Redesigning an antibody Fv against a Bacillus AraC family transcriptional regulator

The target was an AraC family transcriptional regulator from Bacillus, possibly a single domain of it: MNDNFLTEWMLGGKTPSNYFLYNTFDINGINKFVHYLHSIQKIEGYGVVFCFLNKNLYLGKRIKLSGMIRTKSIQEYADLWIRGEKPNDLWEMKSLECEPIKEKESWKEYSIIVDIPIDVKRLSVGLTLKGEGHIWFHSMKVEIIK

The starting Fv, with residues labelled HC (heavy chain) or LC (light chain) and numbered sequentially along each: VH: QVQLQQSRAELARPGASVKMSCKASGYDIAKYAMQWVKQRPGQALEWIGYILLEADLLKNNQKFKDKATLTADKSSSTAYMQLSSLTSDDSAVYYCARLEPGYDYWGQGTTLTVSS VL: DIVLTQSPAILSVTPGDSVSLSCRASQSIGSYLHWYQQRSHESPRLLITYASRLASGIPSRFSGNGSGTDFTLNINSVETEDFGMYFCQQIYIPPWTFGGGTKLEIK

A model of the two together, with the target as the first chain:
């Protein structure tokens, strides 16, 4: 509470029925509330775990999305992103496009920085799992930076 | 085609232990969670726990911490649940299941009868 | 542990009726709720995932809604094959507890 941590994560993506999203406590002895997304069969497509932000806090600001992520058995890739919807229902996307998350069994901090346009109607953040794999994450937060 | 075939009905005495099996076919059991569920006649389902080998995860309901031990063997494609220190309260049907969103596969159940 | 309370315990209806079954959680679980059907002498069968997503192969007369603590399973125009037990399960955090069930029976 009061630490900017994002806690209300939802399942989405092109084929959400091929993925399982739930929470657990204490993965690898870290004593944290952990969110866990994994594939449930050999599949094509992708799953997404995401949450909406209160855009009014961030309009016109430069923000940093960061958090701790652990992955295992990634078939294609995992990605961390920020997405904004504008008045014309166009999606703007910022992701880790140059360095997508690959297999990383130890916890690592990832972050992305984006300027939020003042005309964004809906703001969301999330992770994508393309194909098979496992993603654990915790301590995901958004901070306003200068 | 995914199938889960559970072992035959068990009859046991109080204080004994039993080990049930759940043989999976049609997929690699190491890659997906296998959970176990208890159901006494006419009663609700009780979640026992799950095992997911690829993720090195084993989670048990605290209620079953000292009662049920979950294991799995990739080479035989079989998950196991051992129940120890049996009492009449352990008489129930036990299911293994690959319960995940959008798809689910349940075994046919193994009936355990504990009689004095 | 998160407690799920289902109501009513028994619901008697005539084929063709539309019904709603309730599941209430002891704390917010977002949309992390599944619904199952269990006919006599059968294994449970998944109906709804994440409160509102219809599972593969389930007829469209089934639907679910709700979030937070209050959830509903709807059956539009009950068919004779729909009689049996219905359970909710939270999958927010282990232990993945079940509700006590609602028996849907012919009037």
């Amino acid at each position: 509470m009061n630490d900017n941590f994002l806690t209300e994560w939802m399942l989405g993506g092109k084929t959400p029925s091929n993925y399982f999203l739930y929470n657990t406590f204490d993965i690898n002895g870290i004593n944290k509330f952990v969110h866990y997304l994994h594939s449930i069969q050999k599949i094509e497509g992708y799953g997404v775990v995401f949450c909406f932000l209160n855009k009014n806090l961030y309009l016109g600001k430069r923000i940093k999305l960061s958090g701790m992520i652990r992955t295992k058995s990634i078939q294609e890739y995992a990605d961390l992103w920020i997405r904004g919807e504008k008045p014309n229902d166009l999606w703007e996307m910022k992701s880790l496009e140059c360095e997508p998350i690959k297999e990383k069994e130890s916890w690592k901090e990832y972050s992305i920085i984006v300027d939020i346009p003042i005309d964004v109607k809906r703001l969301s953040v999330g992770l994508t799992l393309k194909g098979e794999g496992h993603i654990w994450f915790h301590s995901m937060k958004v901070e306003i930076i200068k | 085609q995914v199938q889960l075939q559970q072992s035959r009905a068990e009859l046991a005495r109080p204080g004994a232990s039993v080990k049930m099996s759940c043989k999976a076919s049609g997929y690699d059991i190491a890659k997906y969670a296998m959970q176990w569920v208890k159901q006494r006649p006419g009663q609700a389902l009780e979640w026992i726990g799950y095992i997911l080998l690829e993720a090195d995860l084993l989670k048990n309901n605290q209620k079953f911490k000292d009662k049920a031990t979950l294991t799995a063997d990739k080479s035989s494609s079989t998950a196991y649940m051992q129940l120890s220190s049996l009492t009449s309260d352990d008489s129930a049907v036990y299911y293994c299941a690959r319960l995940e969103p959008g798809y689910d596969y349940w075994g046919q159940g193994t009936t355990l009868t504990v009689s004095s | 542990d998160i407690v799920l309370t289902q109501s009513p315990a028994i619901l008697s209806v005539t084929p063709g009726d539309s019904v709603s079954l309730s599941c209430r959680a002891s704390q917010s679980i977002g949309s992390y709720l599944h619904w199952y059907q269990q006919r006599s002498h059968e294994s449970p069968r998944l109906l709804i995932t994440y409160a509102s997503r219809l599972a593969s192969g389930i007829p469209s007369r089934f639907s679910g809604n709700g979030s937070g603590t209050d959830f509903t399973l709807n059956i539009n125009s009950v068919e004779t094959e729909d009689f049996g037990m219905y359970f909710c399960q939270q999958i927010y955090i282990p232990p993945w507890t079940f509700g006590g069930g609602t028996k849907l029976e012919i009037k």

All structures and effects on binding were computed, not measured.

The first trial changed HC Y to E at position 32, L to D at 57 and P to K at 101, and LC P to R at 94. HC Y32 had contacted target S39 through K42, HC L57 target Y36, and HC P101 target Y19, F20 and I40; LC P94 grazed N23 and T24. The predicted consequence for complex formation was a large loss, and the starting design remained the reference, the best design so far. No reliable pose emerged, perhaps because charges had replaced largely nonpolar contacts.

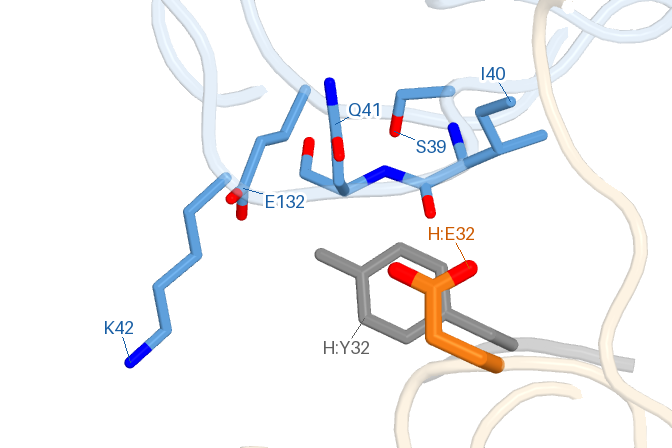
HC Y to E at position 32, overlaid on the reference pose near target S39 through K42, with the old side chain gray, the new orange and the target blue. In every panel, a dashed line is a polar contact in that particular model; the text goes by what most predictions agree on, which may be fewer bonds.

The second trial changed HC K to R at position 31, A to I at 33 and E to D at 100, and LC P to E at 94. HC K31 had formed a salt bridge with target E132, HC A33 lacked steady contacts, HC E100 lay against I40, and LC P94 skimmed T24. The set was flagged as a predicted affinity gain and became the reference. The salt bridge and I40 contact survived, HC I33 reached F20 and Y22, and LC E94 hydrogen-bonded to T24. Nonpolar bulk beside aromatic rings and an acceptor beside a hydroxyl could both have helped.

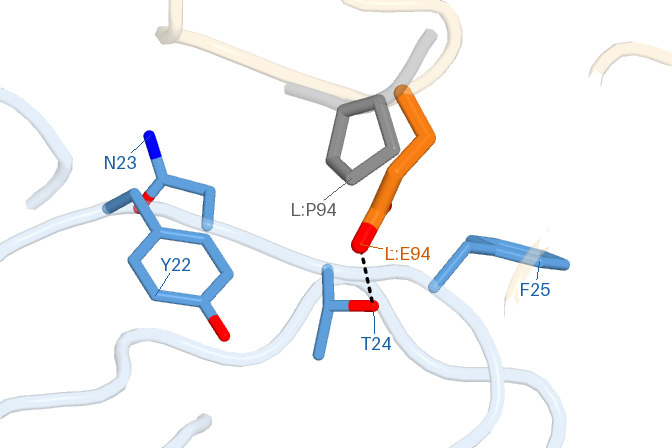
LC P to E at position 94, near target Y22 through F25.

The third trial changed HC P to F at position 101, and LC R to A at 53, Y to I at 92 and W to G at 96. HC P101 had nestled among target S17, Y19, F20 and I40. LC R53 had contacted L11 and P16, LC Y92 N23 and F33, and LC W96 F20 and Y22. Predicted target engagement fell far below the reference. The complex could not be placed reliably; stripping large side chains plausibly left gaps.

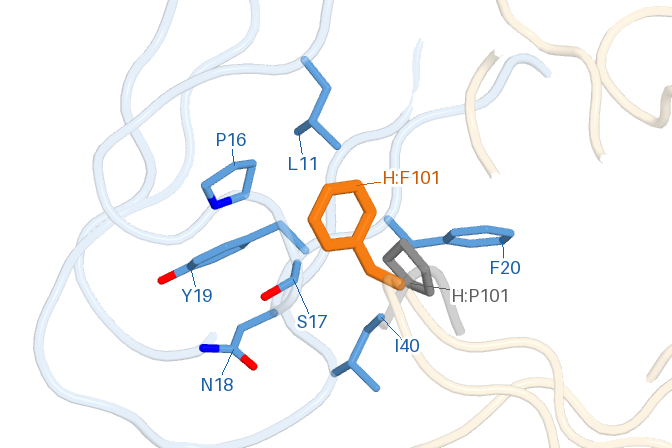
HC P to F at position 101, overlaid on the reference pose near target Y19, F20 and I40.

The fourth trial changed LC Y to F at position 50, R to Y at 53, Y to Q at 92 and I to V at 93. LC Y50 and R53 had hydrogen-bonded to the target backbone at L21 and L11, respectively, while LC Y92 and I93 met N23 and F33. For predicted binding, the combination was strongly detrimental. No dependable pose remained, though phenylalanine necessarily lacked tyrosine's hydrogen-bonding hydroxyl.

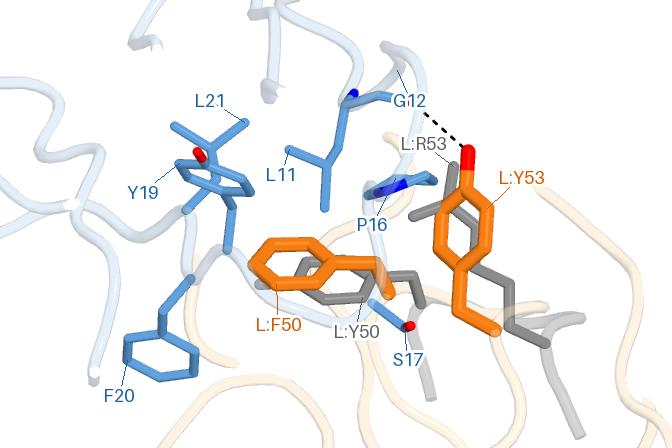
LC Y to F at position 50 and R to Y at 53, near target L11, P16 and L21.

The fifth trial changed HC L to F at position 57, and LC Y to F at 50 and Y to W at 92. These sites had touched target I27 and Y36, L11 and L21, and N23 and F33, respectively. With these changes, the binder was expected to underperform the reference badly. HC F57 added contact with T24 and LC W92 with E8, but LC F50 lost its hydrogen bond and nearly all its packing. That hydroxyl may have held the ring in place.

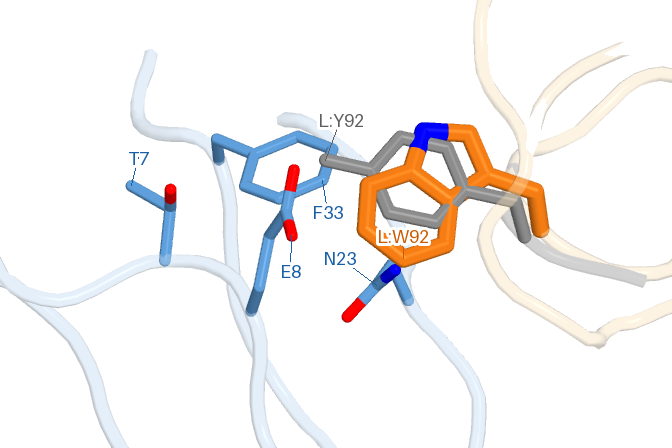
LC Y to W at position 92, near target E8, N23 and F33.

The sixth trial changed HC L to W at position 52, and LC Y to N at 32, Y to W at 50 and Y to V at 92. HC L52 had rested on target Y36, and the LC tyrosines on L21 and Y22, L11 and L21, and N23 and F33. The model suggested far lower affinity and gave no trustworthy pose. The tryptophans may have crowded the interface while the smaller residues underfilled it.

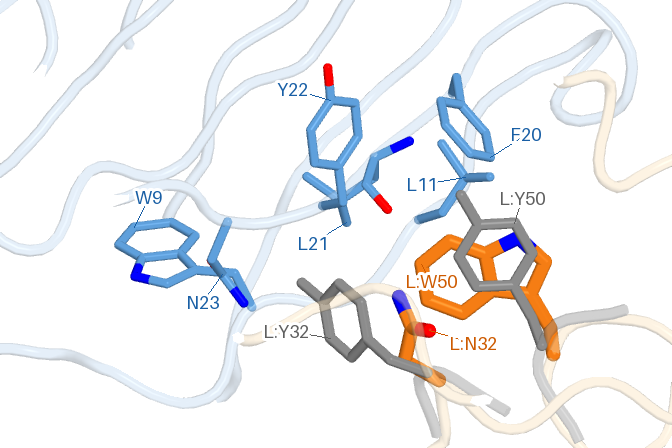
LC Y to W at position 50 and Y to N at 32, overlaid on the reference pose near target L11, L21 and Y22.

The seventh trial changed HC L to Q at position 99, and LC R to G at 53 and Y to I at 92. The old residues had contacted target F20, L11 and P16, and N23 and F33, respectively. The computed result was a large loss in complex formation, with no settled pose. A polar amide may have suited the F20 ring poorly.

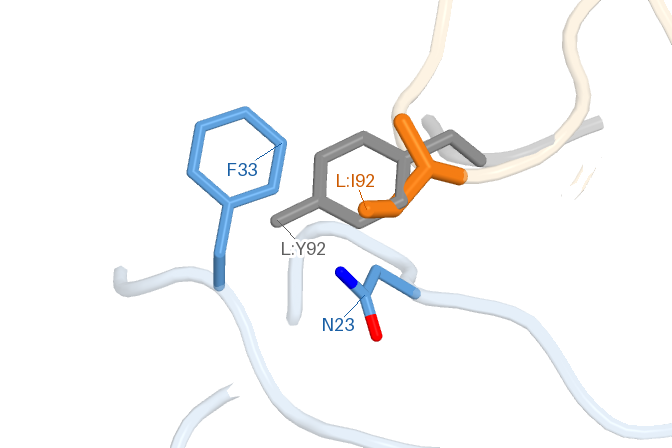
LC Y to I at position 92, near target N23 and F33.

The eighth trial changed HC Y to W at position 32, L to S at 57 and P to I at 101, and LC I to D at 91. HC Y32 had touched target I40, HC L57 I27 and Y36, and both HC P101 and LC I91 F20. The prediction flagged a severe affinity loss and left the pose uncertain. Burying a carboxylate against F20 was one plausible cost.

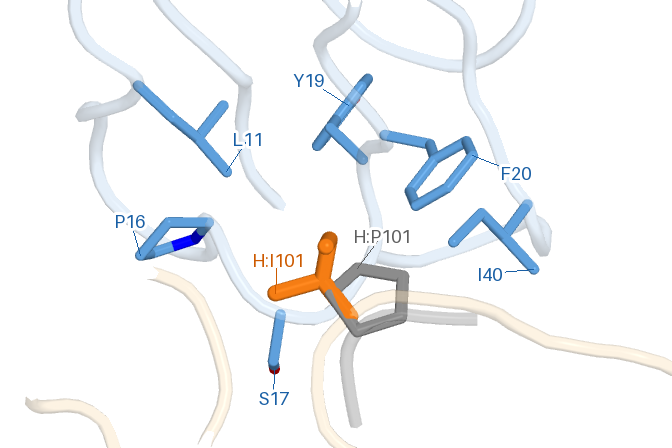
HC P to I at position 101, overlaid on the reference pose near target Y19, F20 and I40.

The ninth trial changed HC P to L at position 101, and LC I to M at 93 and E to H at 94. HC P101 had adjoined target F20 and I40, LC I93 had covered N23, T24 and F33, and LC E94 had bonded to T24. Modelled engagement dropped sharply, with no credible pose. Proline restricts the backbone, so its removal may have loosened the third HC binding loop.

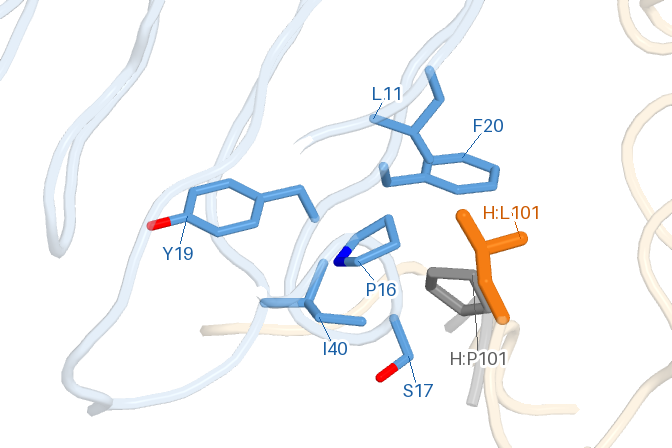
HC P to L at position 101, near target Y19, F20 and I40.

The tenth trial changed HC G to Q at position 102, and LC Y to F at 32 and I to N at 93. HC G102 had brushed target S17, LC Y32 had bonded to the W9 backbone and lain against L21 and Y22, and LC I93 had covered N23, T24 and F33. The set was predicted to benefit binding and became the reference. HC Q102 hydrogen-bonded to S17 and LC N93 to N23, while LC F32 kept the packing without the bond. Nearby, HC Y50 bonded to T24 and LC E94 to the F25 backbone. Matching amides to polar partners probably outweighed the contacts lost.

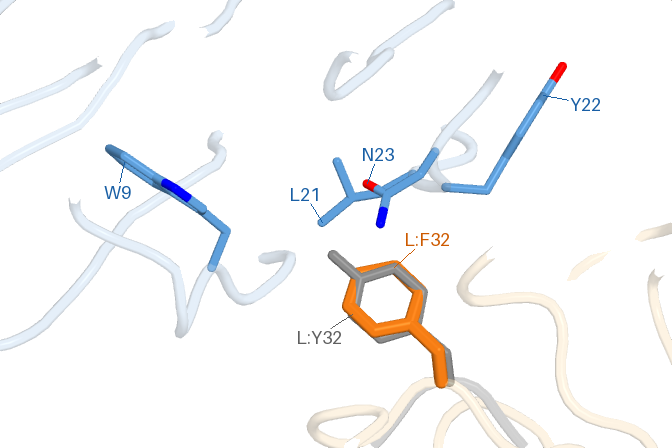
LC Y to F at position 32, near target W9, L21 and Y22.

The eleventh trial changed HC R to Y at position 31 and L to I at 52, and LC I to H at 91 and Y to E at 92. These sites had engaged target E132, Y36 and H38, F20, and N23, respectively. The variant was expected to fall far short of the reference. HC Y31 traded the salt bridge for contact with Q41, HC I52 scarcely reached Y36, and LC H91 left F20. LC H91 and E92 both bonded to N23, apparently too little to offset the lost packing.

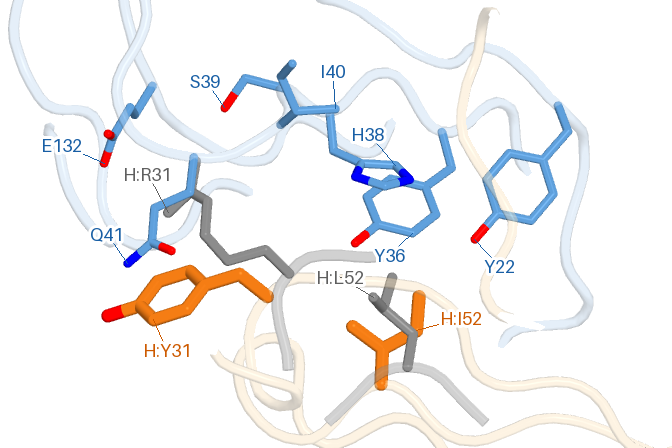
HC R to Y at position 31 and L to I at 52, near target Y36, Q41 and E132.

The twelfth trial changed HC Y to Q at position 50 and K to S at 59, and LC H to V at 34 and W to L at 96. HC Y50 and K59 had bonded to target T24 and the F25 backbone, LC H34 had grazed F20, and LC W96 had rested on Y22. The model put affinity much lower than before. HC Q50 bonded to Y22, but the other replacements had no steady contacts, probably being too short.

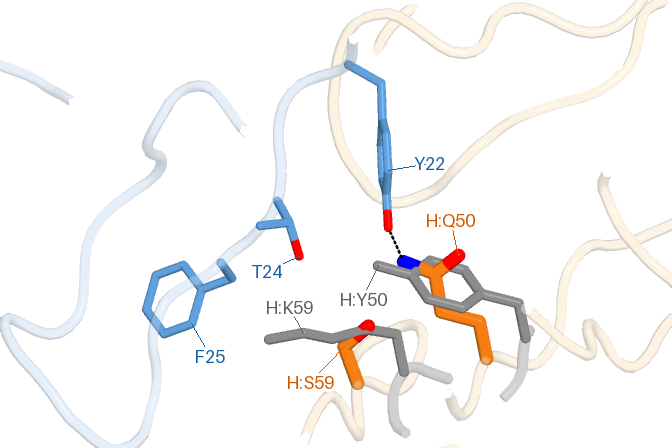
HC Y to Q at position 50 and K to S at 59, near target Y22, T24 and F25.

The thirteenth trial changed HC Y to F at position 32, Y to L at 50 and P to V at 101, and LC Y to T at 92. The tyrosines had hydrogen-bonded to target I40, T24 and N23, respectively, and HC P101 had touched S17, F20 and I40. Complex formation suffered a large predicted loss. LC T92 kept the backbone's bond to N23, but both HC tyrosine bonds vanished and HC V101 left I40, likely weakening several anchors together.

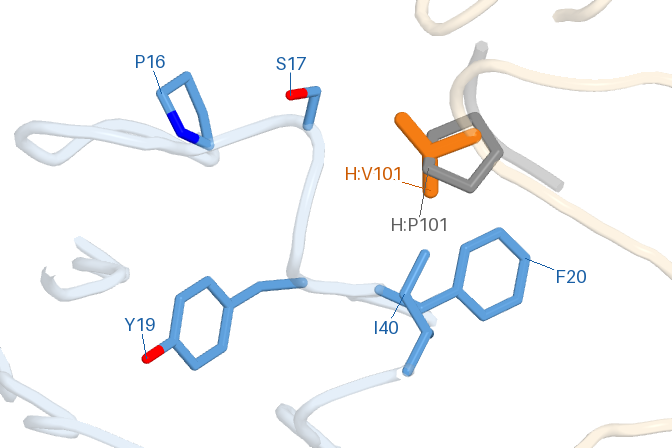
HC P to V at position 101, near target S17, F20 and I40.

The fourteenth trial changed HC R to Y at position 31, E to M at 54 and D to V at 100, and LC Y to F at 92. The old residues had met target E132, K72 and H134, I40 (faintly), and N23, respectively. The set was flagged as making little difference to predicted affinity, so the reference stood. HC Y31 moved to Q41, while HC M54 and LC F92 kept their bonds to K72 and N23 through their own backbones. The E132 salt bridge thus seemed dispensable.

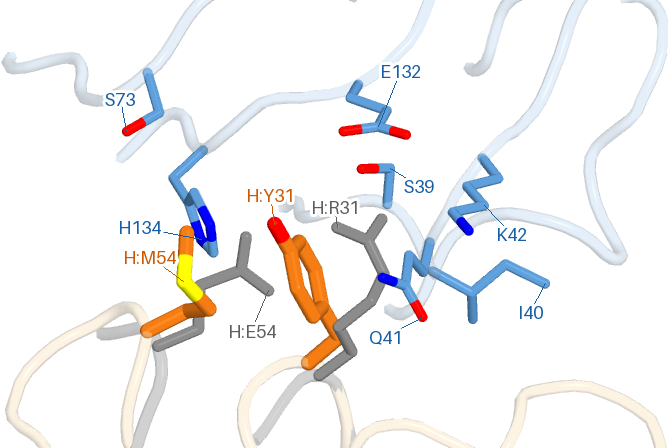
HC R to Y at position 31 and E to M at 54, near target Q41, E132 and H134.

The fifteenth trial changed HC L to Y at position 57, and LC F to L at 32 and R to D at 53. These sites had contacted target Y36, L21 and Y22, and the L11 backbone, respectively. Predicted engagement was comparable to the reference, which was retained. HC Y57 added T24 packing and a hydrogen bond to W136, whereas LC L32 lost Y22 and LC D53 lost steady contact. Gains and losses perhaps cancelled.

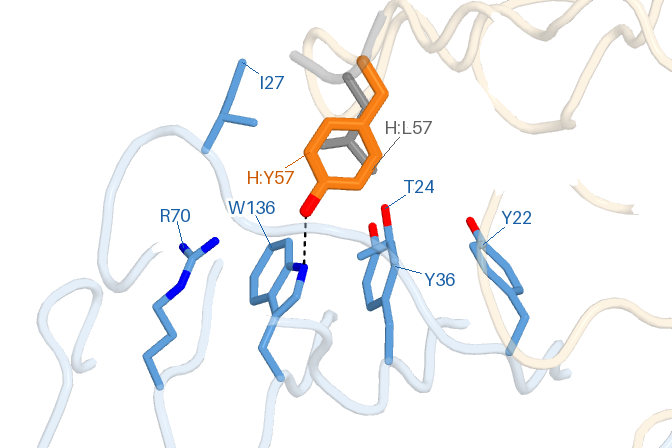
HC L to Y at position 57, near target T24, Y36 and W136.

The sixteenth trial changed HC Y to W at position 32, E to L at 54 and Y to F at 103, and LC F to L at 32. HC Y32 had bonded to target I40 and HC E54 to K72; HC Y103 lacked steady contacts, and LC F32 covered L21 and Y22. The combination was computed to be detrimental to binding. HC W32 reached Q41 and LC L32 kept L21, but both hydrogen bonds disappeared, along with HC L52 packing and the salt bridge from HC D56 to K72. The second HC binding loop may have slipped.

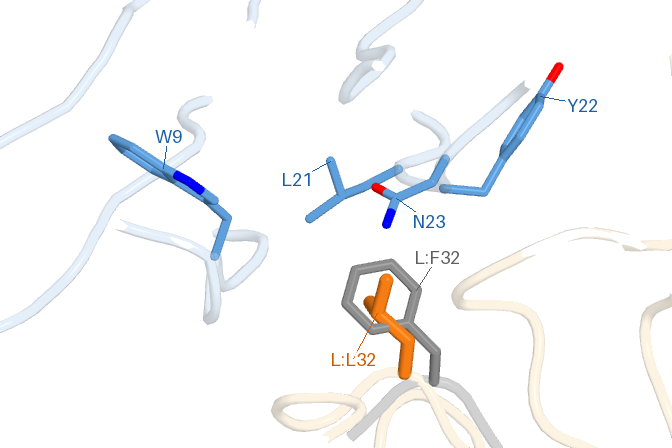
LC F to L at position 32, near target L21 and Y22.

The seventeenth trial changed HC A to T at position 30 and L to A at 99, and LC S to T at 31 and F to I at 32. HC A30 and LC S31 had lacked steady contacts, HC L99 had touched target F20, and LC F32 L21 and Y22. With these changes, the binder was predicted to outbind the reference, and replaced it. HC A99 kept F20, LC I32 kept L21, and LC T31 brushed M10. LC S28 bonded to E8, and LC Y50 and R53 regained packing on L21 and P16. Those gains had also appeared in the sixteenth trial, so the contacts did not fully explain the result.

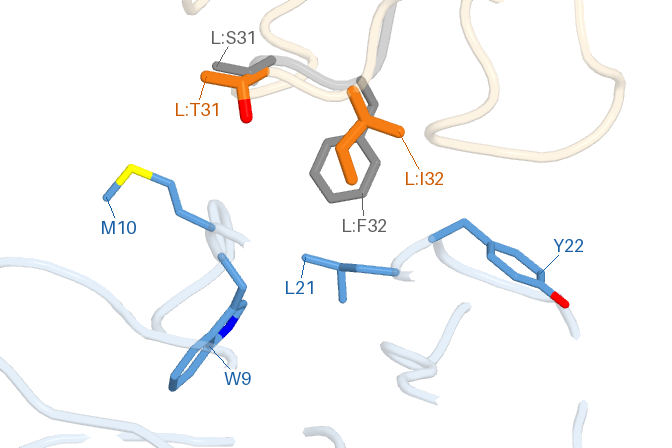
LC F to I at position 32 and S to T at 31, near target M10, L21 and Y22.

The best design combined the second, tenth and seventeenth trials and was predicted to bind far better than the start: VH: QVQLQQSRAELARPGASVKMSCKASGYDITRYIMQWVKQRPGQALEWIGYILLEADLLKNNQKFKDKATLTADKSSSTAYMQLSSLTSDDSAVYYCARADPQYDYWGQGTTLTVSS VL: DIVLTQSPAILSVTPGDSVSLSCRASQSIGTILHWYQQRSHESPRLLITYASRLASGIPSRFSGNGSGTDFTLNINSVETEDFGMYFCQQIYNEPWTFGGGTKLEIK

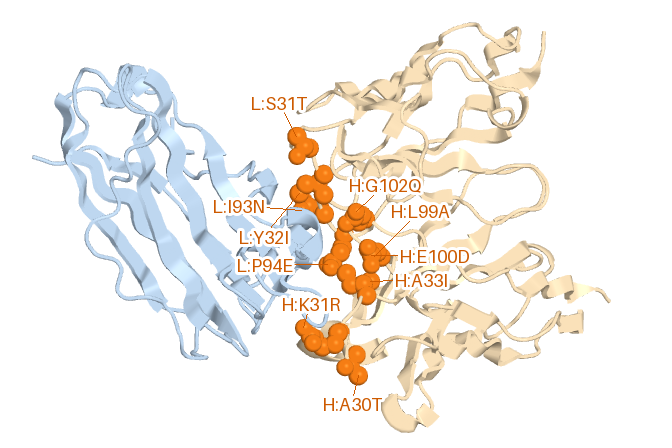
The final complex, with the target pale blue, the binder pale orange and side chains that differ from the start as orange spheres.

Because changes always came in groups, preferences at single positions remained inferences. The predictions favored nonpolar cover for target F20, L21 and Y22, supplied by HC I33, A99 and P101 and LC I32, I91 and W96, with HC L52 against Y36 and HC Y32 against I40. Around this core they favored hydrogen-bonding side chains: HC Q102 for S17, LC N93 for N23, HC Y50 and LC E94 for T24, HC K59 for the F25 backbone, and LC Y50 for the L21 backbone.

HC positions 31, 54 and 57 and LC position 53 tolerated some substitutions, and LC position 92 tolerated phenylalanine. The predictions argued against placing polar or charged groups on F20, shrinking LC W96, or replacing HC P101, HC Y32 or the tyrosine at position 50 of either chain.